A proline projected from a loop at one side of the site on the target, an endolysin, and two helices of an 88-residue minibinder met around it. All structures and binding outcomes here were computed, not measured, and may be mistaken.

Target sequence: MKKTSKVGRDLIKKYEGYSANAYVCPAGVATIGFGTTKIQGKPVQMGMKITTDEANAFLEEDLFVFEEAVNSLVKVDITQNEFDALVSFTYNVGIGAFKGSTLLKMLNQNKKSDAAEQFLRWNKANKKELPGLTRRRTAERELFLKV

Starting binder: MKYVSPDPVAIILKLFIKMLEKGISDEEFEEEFEKIMDKIDDELTEKEQVEVFEMKFSIDKMRAKNDEEQLEIMKKNFQKKLEELEKQ

The two are predicted to dock like this:
Amino acid sequence: MKKTSKVGRDLIKKYEGYSANAYVCPAGVATIGFGTTKIQGKPVQMGMKITTDEANAFLEEDLFVFEEAVNSLVKVDITQNEFDALVSFTYNVGIGAFKGSTLLKMLNQNKKSDAAEQFLRWNKANKKELPGLTRRRTAERELFLKV
Amino acid sequence: MKYVSPDPVAIILKLFIKMLEKGISDEEFEEEFEKIMDKIDDELTEKEQVEVFEMKFSIDKMRAKNDEEQLEIMKKNFQKKLEELEKQ
Repeated sequence: MKKTSKVGRDLIKKYEGYSANAYVCPAGVATIGFGTTKIQGKPVQMGMKITTDEANAFLEEDLFVFEEAVNSLVKVDITQNEFDALVSFTYNVGIGAFKGSTLLKMLNQNKKSDAAEQFLRWNKANKKELPGLTRRRTAERELFLKV
Repeated sequence: MKYVSPDPVAIILKLFIKMLEKGISDEEFEEEFEKIMDKIDDELTEKEQVEVFEMKFSIDKMRAKNDEEQLEIMKKNFQKKLEELEKQ
């Protein structure tokens, strides 16, 4: 079973943003680091502060459920780069969206070129392209295609 | 319009609250979210679109972790946001 490499984690960190201090996210949840909401099974507390090394470690732990989902749902052999791209994608759009995606369907038919193109379709809200999503999806696609 | 909740944001907040209460499947949540967004997306500003997707992604992450405590916190926050919109 694969785990996300530093390349994949760096991609996620580039697009998720960072805070050393706890803040309240739009959903009303206390959040810290690269999107961490629980540390050692306990909710993040307002006023908490962490180092970058701690934030990196917490991201690695936060990724476990997404890594398990990608490892379980993908039925074909994939490279580390492909795995990293899929984890980054799934982390951003959610496990349910990945599970039901045409991307996963094409990938499980071993149609990797077709699957790679599906990343680009996940760049819209309100039927309009969002440039920030386009940049992230493009980066994820390029990593997926990288040999 | 100021005496009526902004329909698109209020509509999506009501969906999020309802989904957090019913324990629906991930597939059902995705389907309902898409249906609502198809109906209201032309009425959302770009800022509102970003915030709606951030809320949706937070729900997805907490459901993936099975975090009932954080899901309840989200629900209460959405209820508070909905109340604030209805006062405007």

That proline was Pro26. Binder helix 3 ran past it, spanning the site from target Ala125 to Val65 and Phe66. Helix 2 reached target Gly96 and the Asn126 loop, while helix 4 covered target Ala27. Each step mutated the parent sequence, the best design up to that point.

## Step 1: Position 69

With Glu69Met, predicted association with the target seemed to deteriorate. The helix 4 glutamate had only grazed target Pro43, and the variant could not be placed reliably, so the contacts did not explain the loss. Glu69 stayed.

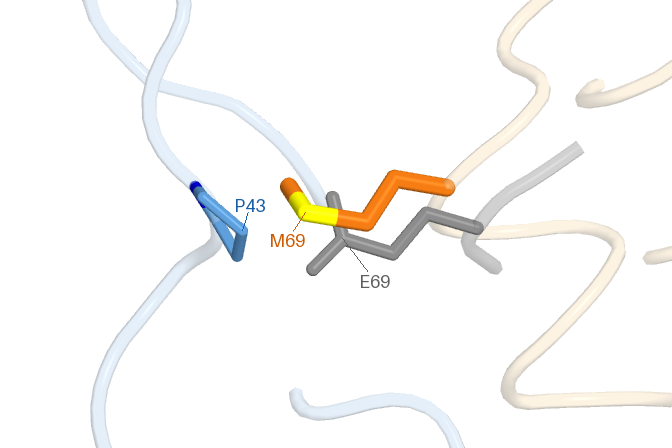
Glu69Met near target Pro43, with the old side chain gray, the new one orange and target residues blue. The close-ups each come from a single predicted structure, whose polar contacts are dashed; only those that persist from model to model count as bonds in the text.

## Step 2: Positions 41, 54, 67 and 77

The binder carrying Asp41Ser, Glu54Asp, Asp67Glu and Asn77Val roughly matched the parent sequence in predicted binding. Val77 could not make the asparagine's hydrogen bonds to the backbone of target Pro26 and Ala27, and the smaller Ser41 and Asp54 also shed contacts. Glu67 traded a salt bridge with target Lys38 for a hydrogen bond to Thr37. New packing on target Val29 and Pro43 may have compensated. Nothing was carried forward.

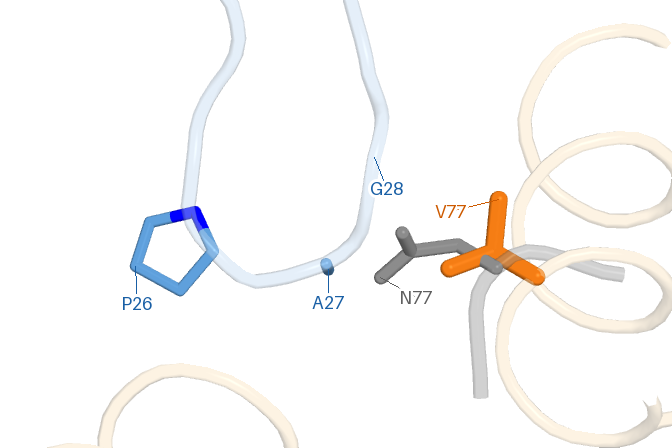
Asn77Val beside target Pro26, Ala27 and Gly28.

## Step 3: Positions 30, 41, 58 and 61

In this binder, Glu30Leu, Asp41Glu, Ser58Trp and Lys61Leu left modelled binding about the same. The tryptophan covered target Cys25, Ala27, Thr31 and Gly35, largely beyond the serine's reach, and Leu61 retained the lysine's packing on target Phe66 and Tyr91. Leu30 lost target Gly96. The added bulk brought no net gain, and the parent sequence stood.

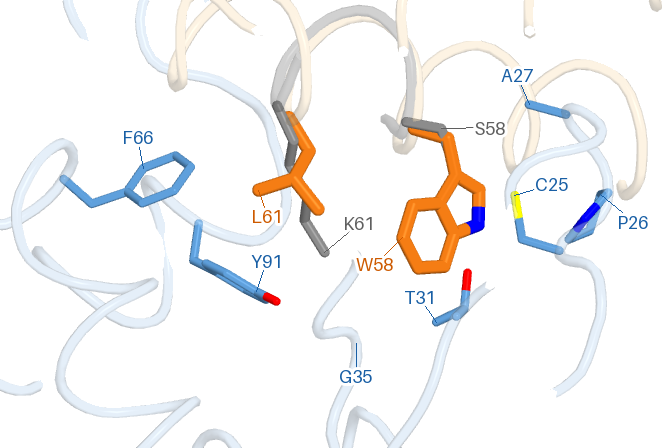
Ser58Trp and Lys61Leu with target Cys25, Ala27, Thr31, Gly35, Phe66 and Tyr91.

## Step 4: Positions 27, 41, 56 and 78

Assessment of Glu27Asp, Asp41His, Lys56Arg and Phe78His placed the variant below the parent sequence in predicted binding. Asp41 had rested against target Asn126 and Lys127, and Phe78 against target Ala27, while the other two made only glancing contact. No dependable complex emerged to single out a cause, and the set was dropped.

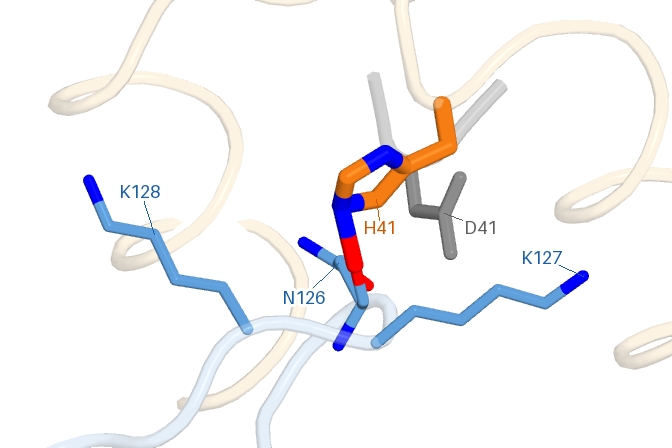
Asp41His beside target Asn126, Lys127 and Lys128.

## Step 5: Positions 49 and 65

Given Gln49Ser and Lys65His, the variant was expected to surpass the parent sequence in binding. Ser49 replaced the glutamine's packing on target Ala125 and Asn126 with a hydrogen bond to Asn126. At the other end of helix 3, His65 gave up a salt bridge with target Asp62, bonded to its backbone instead, and lay against Asp62, Val65 and Phe66. A ring may suit that partly nonpolar patch, although neither mutation was tested alone. Both entered the parent sequence.

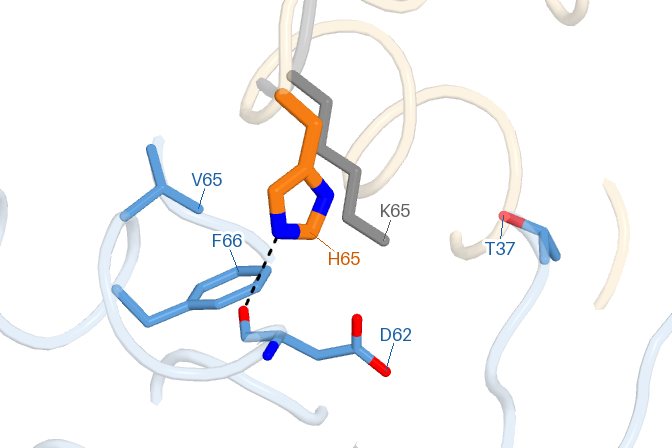
Lys65His with target Thr37, Asp62, Val65 and Phe66.

## Step 6: Positions 53, 54, 67 and 69

Phe53Asp, Glu54Phe, Asp67Leu and Glu69Gln were evaluated together, and predicted binding was far weaker. No trustworthy pose was found. Phe53 had packed on target Ala125, and Asp67 had paired with target Lys38, so charging the first position and neutralizing the second were plausible costs. All four were discarded.

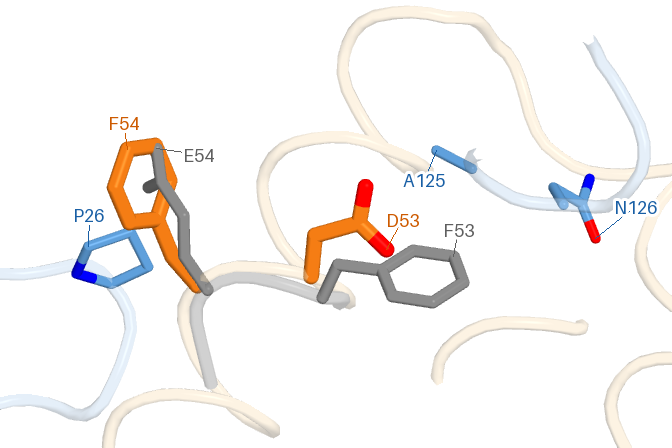
Phe53Asp and Glu54Phe, laid onto the earlier design's pose, with target Pro26, Ala125 and Asn126.

## Step 7: Position 57

With Phe57Gln, modelled association seemed to improve greatly. The phenylalanine, midway along helix 3, had leaned on target Val93. The glutamine hydrogen-bonded to target Glu16 and packed on Asn92, suggesting that this polar spot suited an amide better than an aromatic ring. Nearby, Phe53 gained target Asn92 and Leu133, and Lys56 bonded to the backbone of target Val93. The mutation was kept.

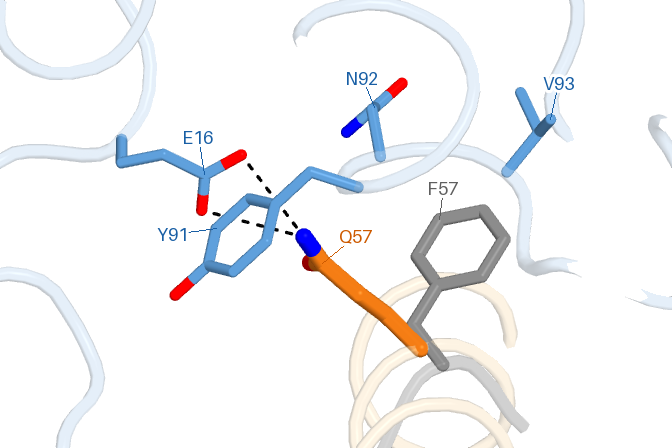
Phe57Gln among target Glu16, Tyr91, Asn92 and Val93.

## Step 8: Positions 46, 49, 64 and 70

The binder carrying Glu46Leu, Ser49Val, Ala64Glu and Gln70Met was predicted to underperform the parent sequence by a wide margin. Its placement was uncertain. Ala64 had sat against target Val65 and Phe66, a likely poor setting for a charge, and methionine could not reproduce the amide hydrogen bonding of Gln70, which had engaged the backbone of target Thr37. The variant was rejected.

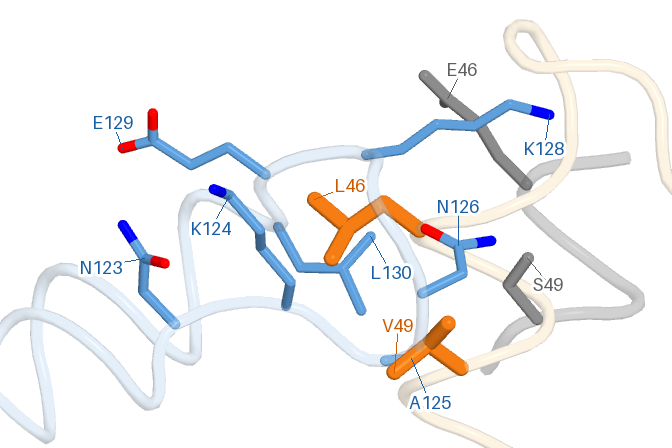
Glu46Leu and Ser49Val, laid onto the earlier design's pose, near target Ala125, Asn126, Lys128 and Leu130.

## Step 9: Positions 41, 44, 46 and 60

In this binder, Asp41Glu, Leu44Arg, Glu46Ile and Asp60Ser reduced predicted binding. Glu41 formed a salt bridge with target Lys127 but lost the aspartate's hydrogen bonds to that loop, and Ser60 only brushed target Gly94, where Asp60 had packed. Hydrogen bonds to target Glu16 and Tyr91 also disappeared. The losses apparently outweighed the gains, and none of the four was retained.

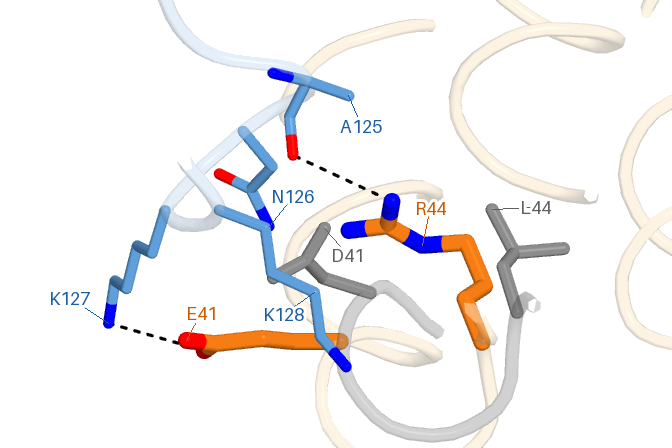
Asp41Glu and Leu44Arg beside target Asn126, Lys127 and Lys128.

## Step 10: Positions 30, 49, 53 and 54

Predictions for Glu30Tyr, Ser49Asp, Phe53Val and Glu54Asp put binding far below that of the parent sequence. Tyr30 exchanged target Gly96 for Trp122. The smaller Val53 lost target Asn92 and Leu133, and Asp54 scarcely reached target Pro26, so thinner packing along helix 3 was a likely contributor. The set was dropped.

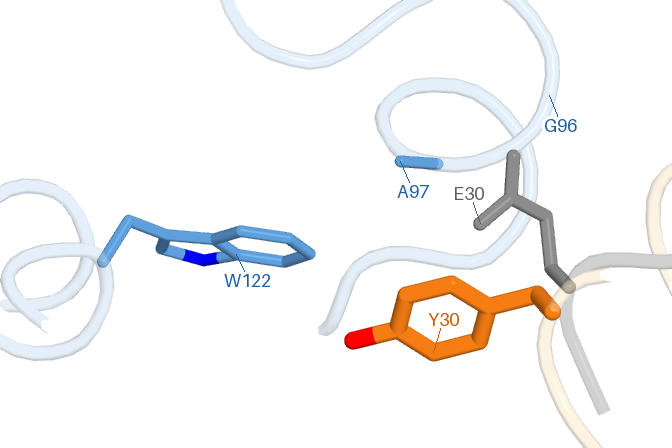
Glu30Tyr with target Gly96, Ala97 and Trp122.

## Step 11: Position 55

Given Met55Gln, the variant was expected to bind about as well as the parent sequence. Gln55 preserved the packing on target Pro26 and added a hydrogen bond to its backbone. Gln57 meanwhile switched its bond from target Glu16 to the Asn92 backbone, suggesting that the Glu16 bond was replaceable. Met55 stayed.

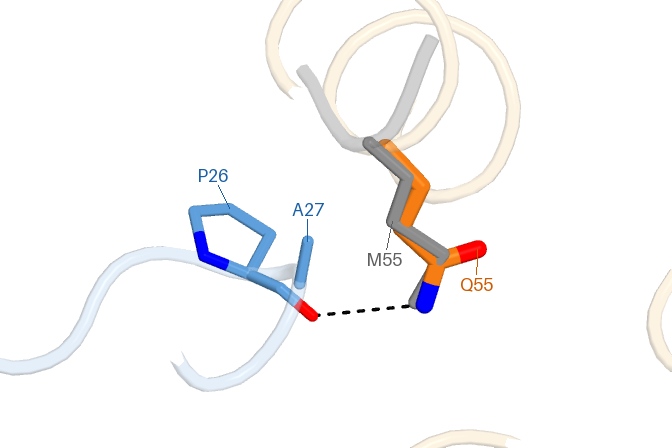
Met55Gln beside target Pro26 and Ala27.

## Step 12: Position 20

Leu20Ile was evaluated, and the variant was predicted to bind about as strongly as the parent sequence. Neither side chain at this helix 1 position made lasting contact with the target, consistent with a conservative swap away from the interface. It was not adopted.

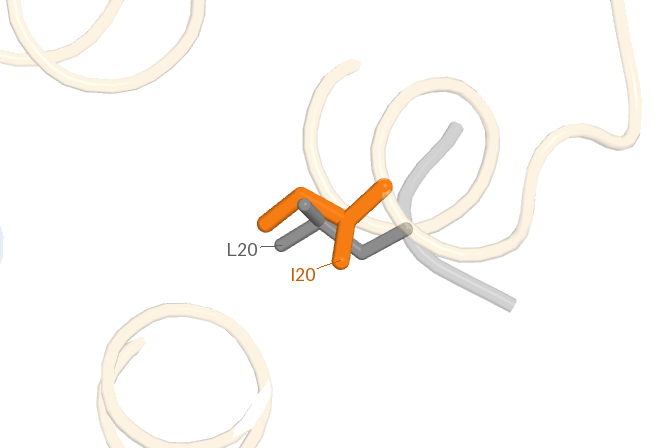
Leu20Ile, with no target residue close enough to be drawn.

## Step 13: Position 64

With Ala64Asp, computed association seemed to deteriorate sharply. The alanine's methyl had fitted against target Val65 and Phe66. The aspartate kept Phe66 and bonded to the backbone of target Ile95, but lost Val65, while helix 2 lost packing on target Gly96, Ala97 and Lys127. A larger, polar group on this nonpolar patch probably unsettled the fit. Ala64 remained.

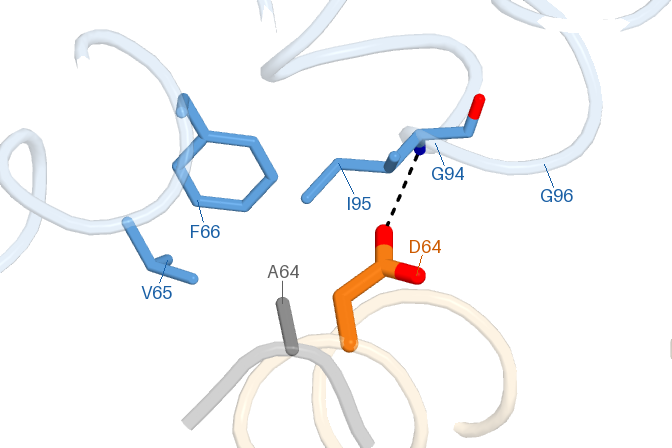
Ala64Asp among target Val65, Phe66, Gly94, Ile95 and Gly96.

## Step 14: Positions 54 and 64

The binder carrying Glu54Arg and Ala64Ser greatly underperformed the parent sequence in predicted binding. Arg54 still rested on target Pro26, whereas Ser64 shifted from target Val65 to Ile95, as the aspartate had. Even a hydroxyl may be unwelcome there, though the charge reversal at position 54 could share the blame. Neither was kept.

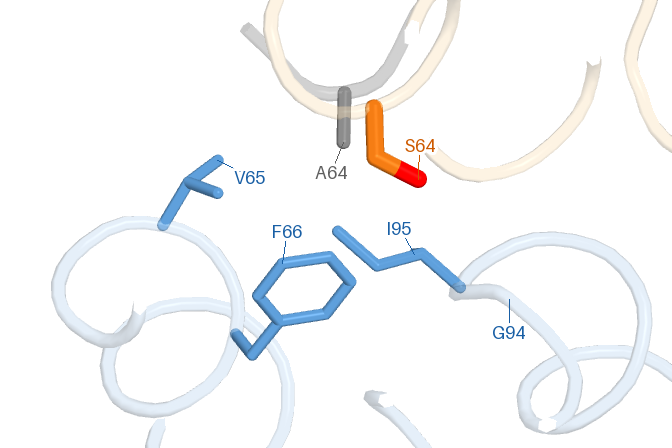
Ala64Ser with target Val65, Phe66, Gly94 and Ile95.

## Step 15: Positions 38 and 64

In this binder, Asp38Glu and Ala64Glu steeply reduced predicted binding, and no reliable complex was obtained. Asp38 had only skimmed target Lys127, so placing a long, charged side chain against target Val65 and Phe66 seemed the likelier cause. Both were discarded.

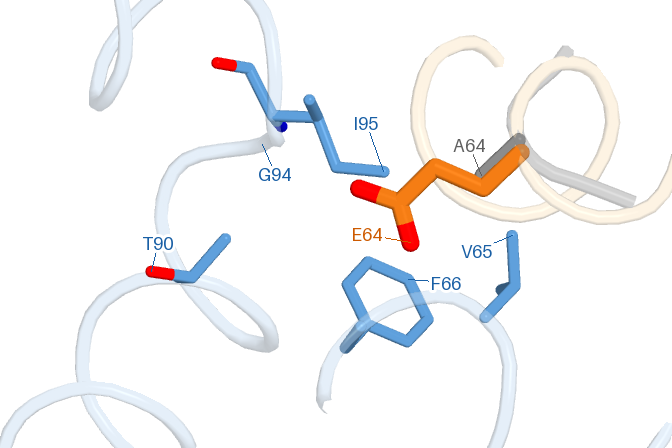
Ala64Glu, laid onto the earlier design's pose, near target Val65, Phe66 and Ile95.

## Step 16: Position 54

Assessment of Glu54Pro placed it below the parent sequence in modelled binding. Contact with target Pro26 persisted, but Val50 lost target Leu130, and Lys56 and Lys61 lost hydrogen bonds to target Val93 and Tyr91. Proline lacks a backbone amide hydrogen and may have distorted helix 3. Glu54 stayed.

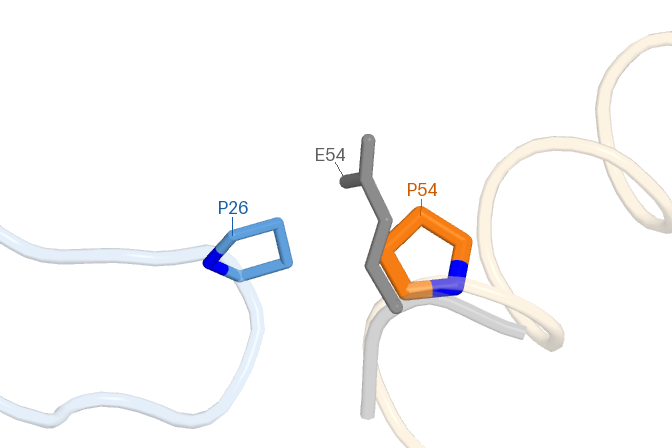
Glu54Pro beside target Pro26.

## Step 17: Positions 38, 64, 65 and 78

Given Asp38Tyr, Ala64Tyr, His65Arg and Phe78Leu, binding was expected to fall far short of the parent sequence. The pose was unresolved. Ala64 and His65 had both packed on target Val65, and two bulkier replacements may have crowded that surface. The set was rejected.

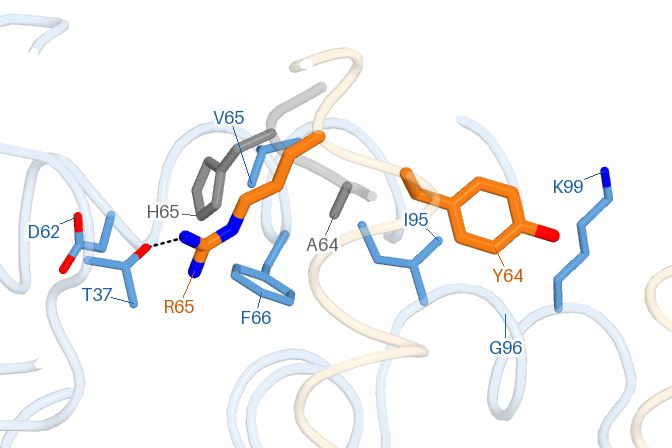
Ala64Tyr and His65Arg, laid onto the earlier design's pose, with target Asp62, Val65, Phe66 and Ile95.

## Step 18: Positions 41, 48, 49 and 58

Asp41Glu, Glu48Gln, Ser49Ile and Ser58His were evaluated, and this binder was predicted to bind more strongly than the parent sequence. The longer Glu41 hydrogen-bonded to the backbone of target Asn126, Lys127 and Lys128. Where the serines had made little contact, Ile49 packed on target Lys128 and Leu130, and His58 on target Cys25 and Ala27. Gln48 had no steady contact.

Asp42 gained a salt bridge with target Lys127, although Phe53 lost target Asn92 and Leu133. A closer hold on the loop may explain the gain, but Asp41Glu had also appeared in level and losing variants, so credit belonged to the group. All four were carried forward.

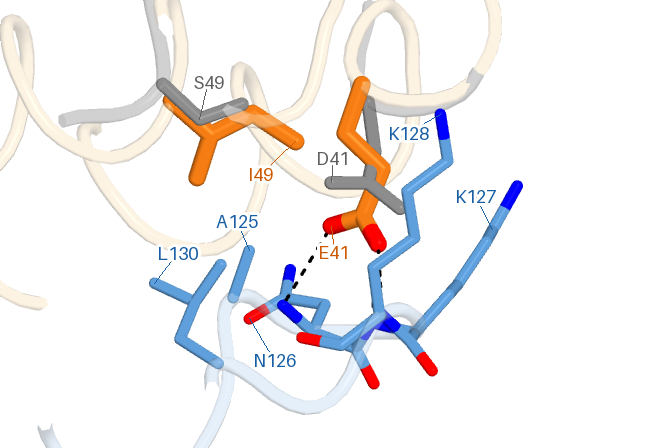
Asp41Glu and Ser49Ile with target Ala125, Asn126, Lys127, Lys128 and Leu130.

## Step 19: Position 26

With Asp26Gln, predicted association seemed to deteriorate. The helix 2 aspartate had packed on target Gly96, which the glutamine hardly met. Glu30 gained a bond to the backbone of target Ala97, but Lys61 lost its bond to target Tyr91, perhaps through a small shift in pose. Asp26 stayed.

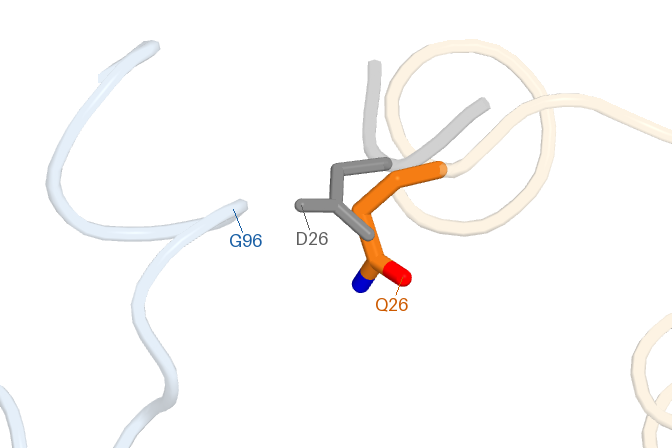
Asp26Gln beside target Gly96.

## The resulting design

The best design was that of step 18, with a confidently modelled interface and far better predicted binding than the start. It carried Asp41Glu, Glu48Gln, Gln49Ile, Phe57Gln, Ser58His and Lys65His.

Final binder: MKYVSPDPVAIILKLFIKMLEKGISDEEFEEEFEKIMDKIEDELTEKQIVEVFEMKQHIDKMRAHNDEEQLEIMKKNFQKKLEELEKQ

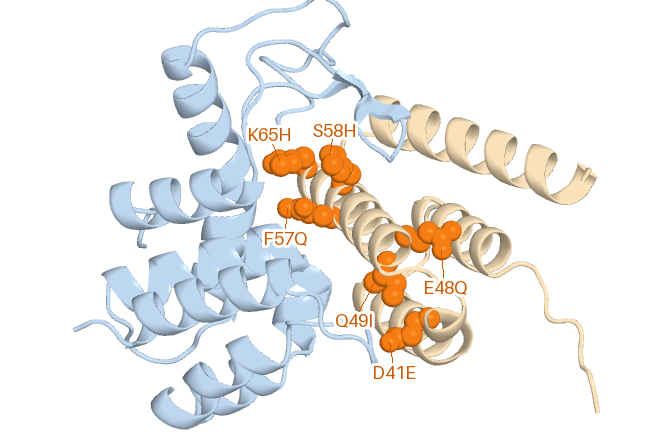
The final complex, with the target pale blue, the binder pale orange and side chains that differ from the start as orange spheres.

## What the predictions favored

Helix 3 carried the interface. The clearest preferences were for glutamine at position 57, facing target Glu16 and Asn92, and a small, nonpolar alanine at 64, against target Val65 and Phe66. Support from combined mutations extended to histidines at 58 and 65, near target Cys25 and Asp62 respectively, and to a hydrogen-bonding glutamate at 41 and hydrophobic isoleucine at 49, along the target's Asn126 to Leu130 loop.

The favored design also retained aromatic Phe53 against that loop, Lys61 on target Phe66 and Tyr91, short Asp26 by target Gly96, and Glu69 by target Pro43. The predictions argued against proline at 54 and, less directly, against shrinking Phe53. Above all, they disfavored polar, charged or bulky side chains at 64: every variant that replaced this alanine was predicted to bind far more weakly.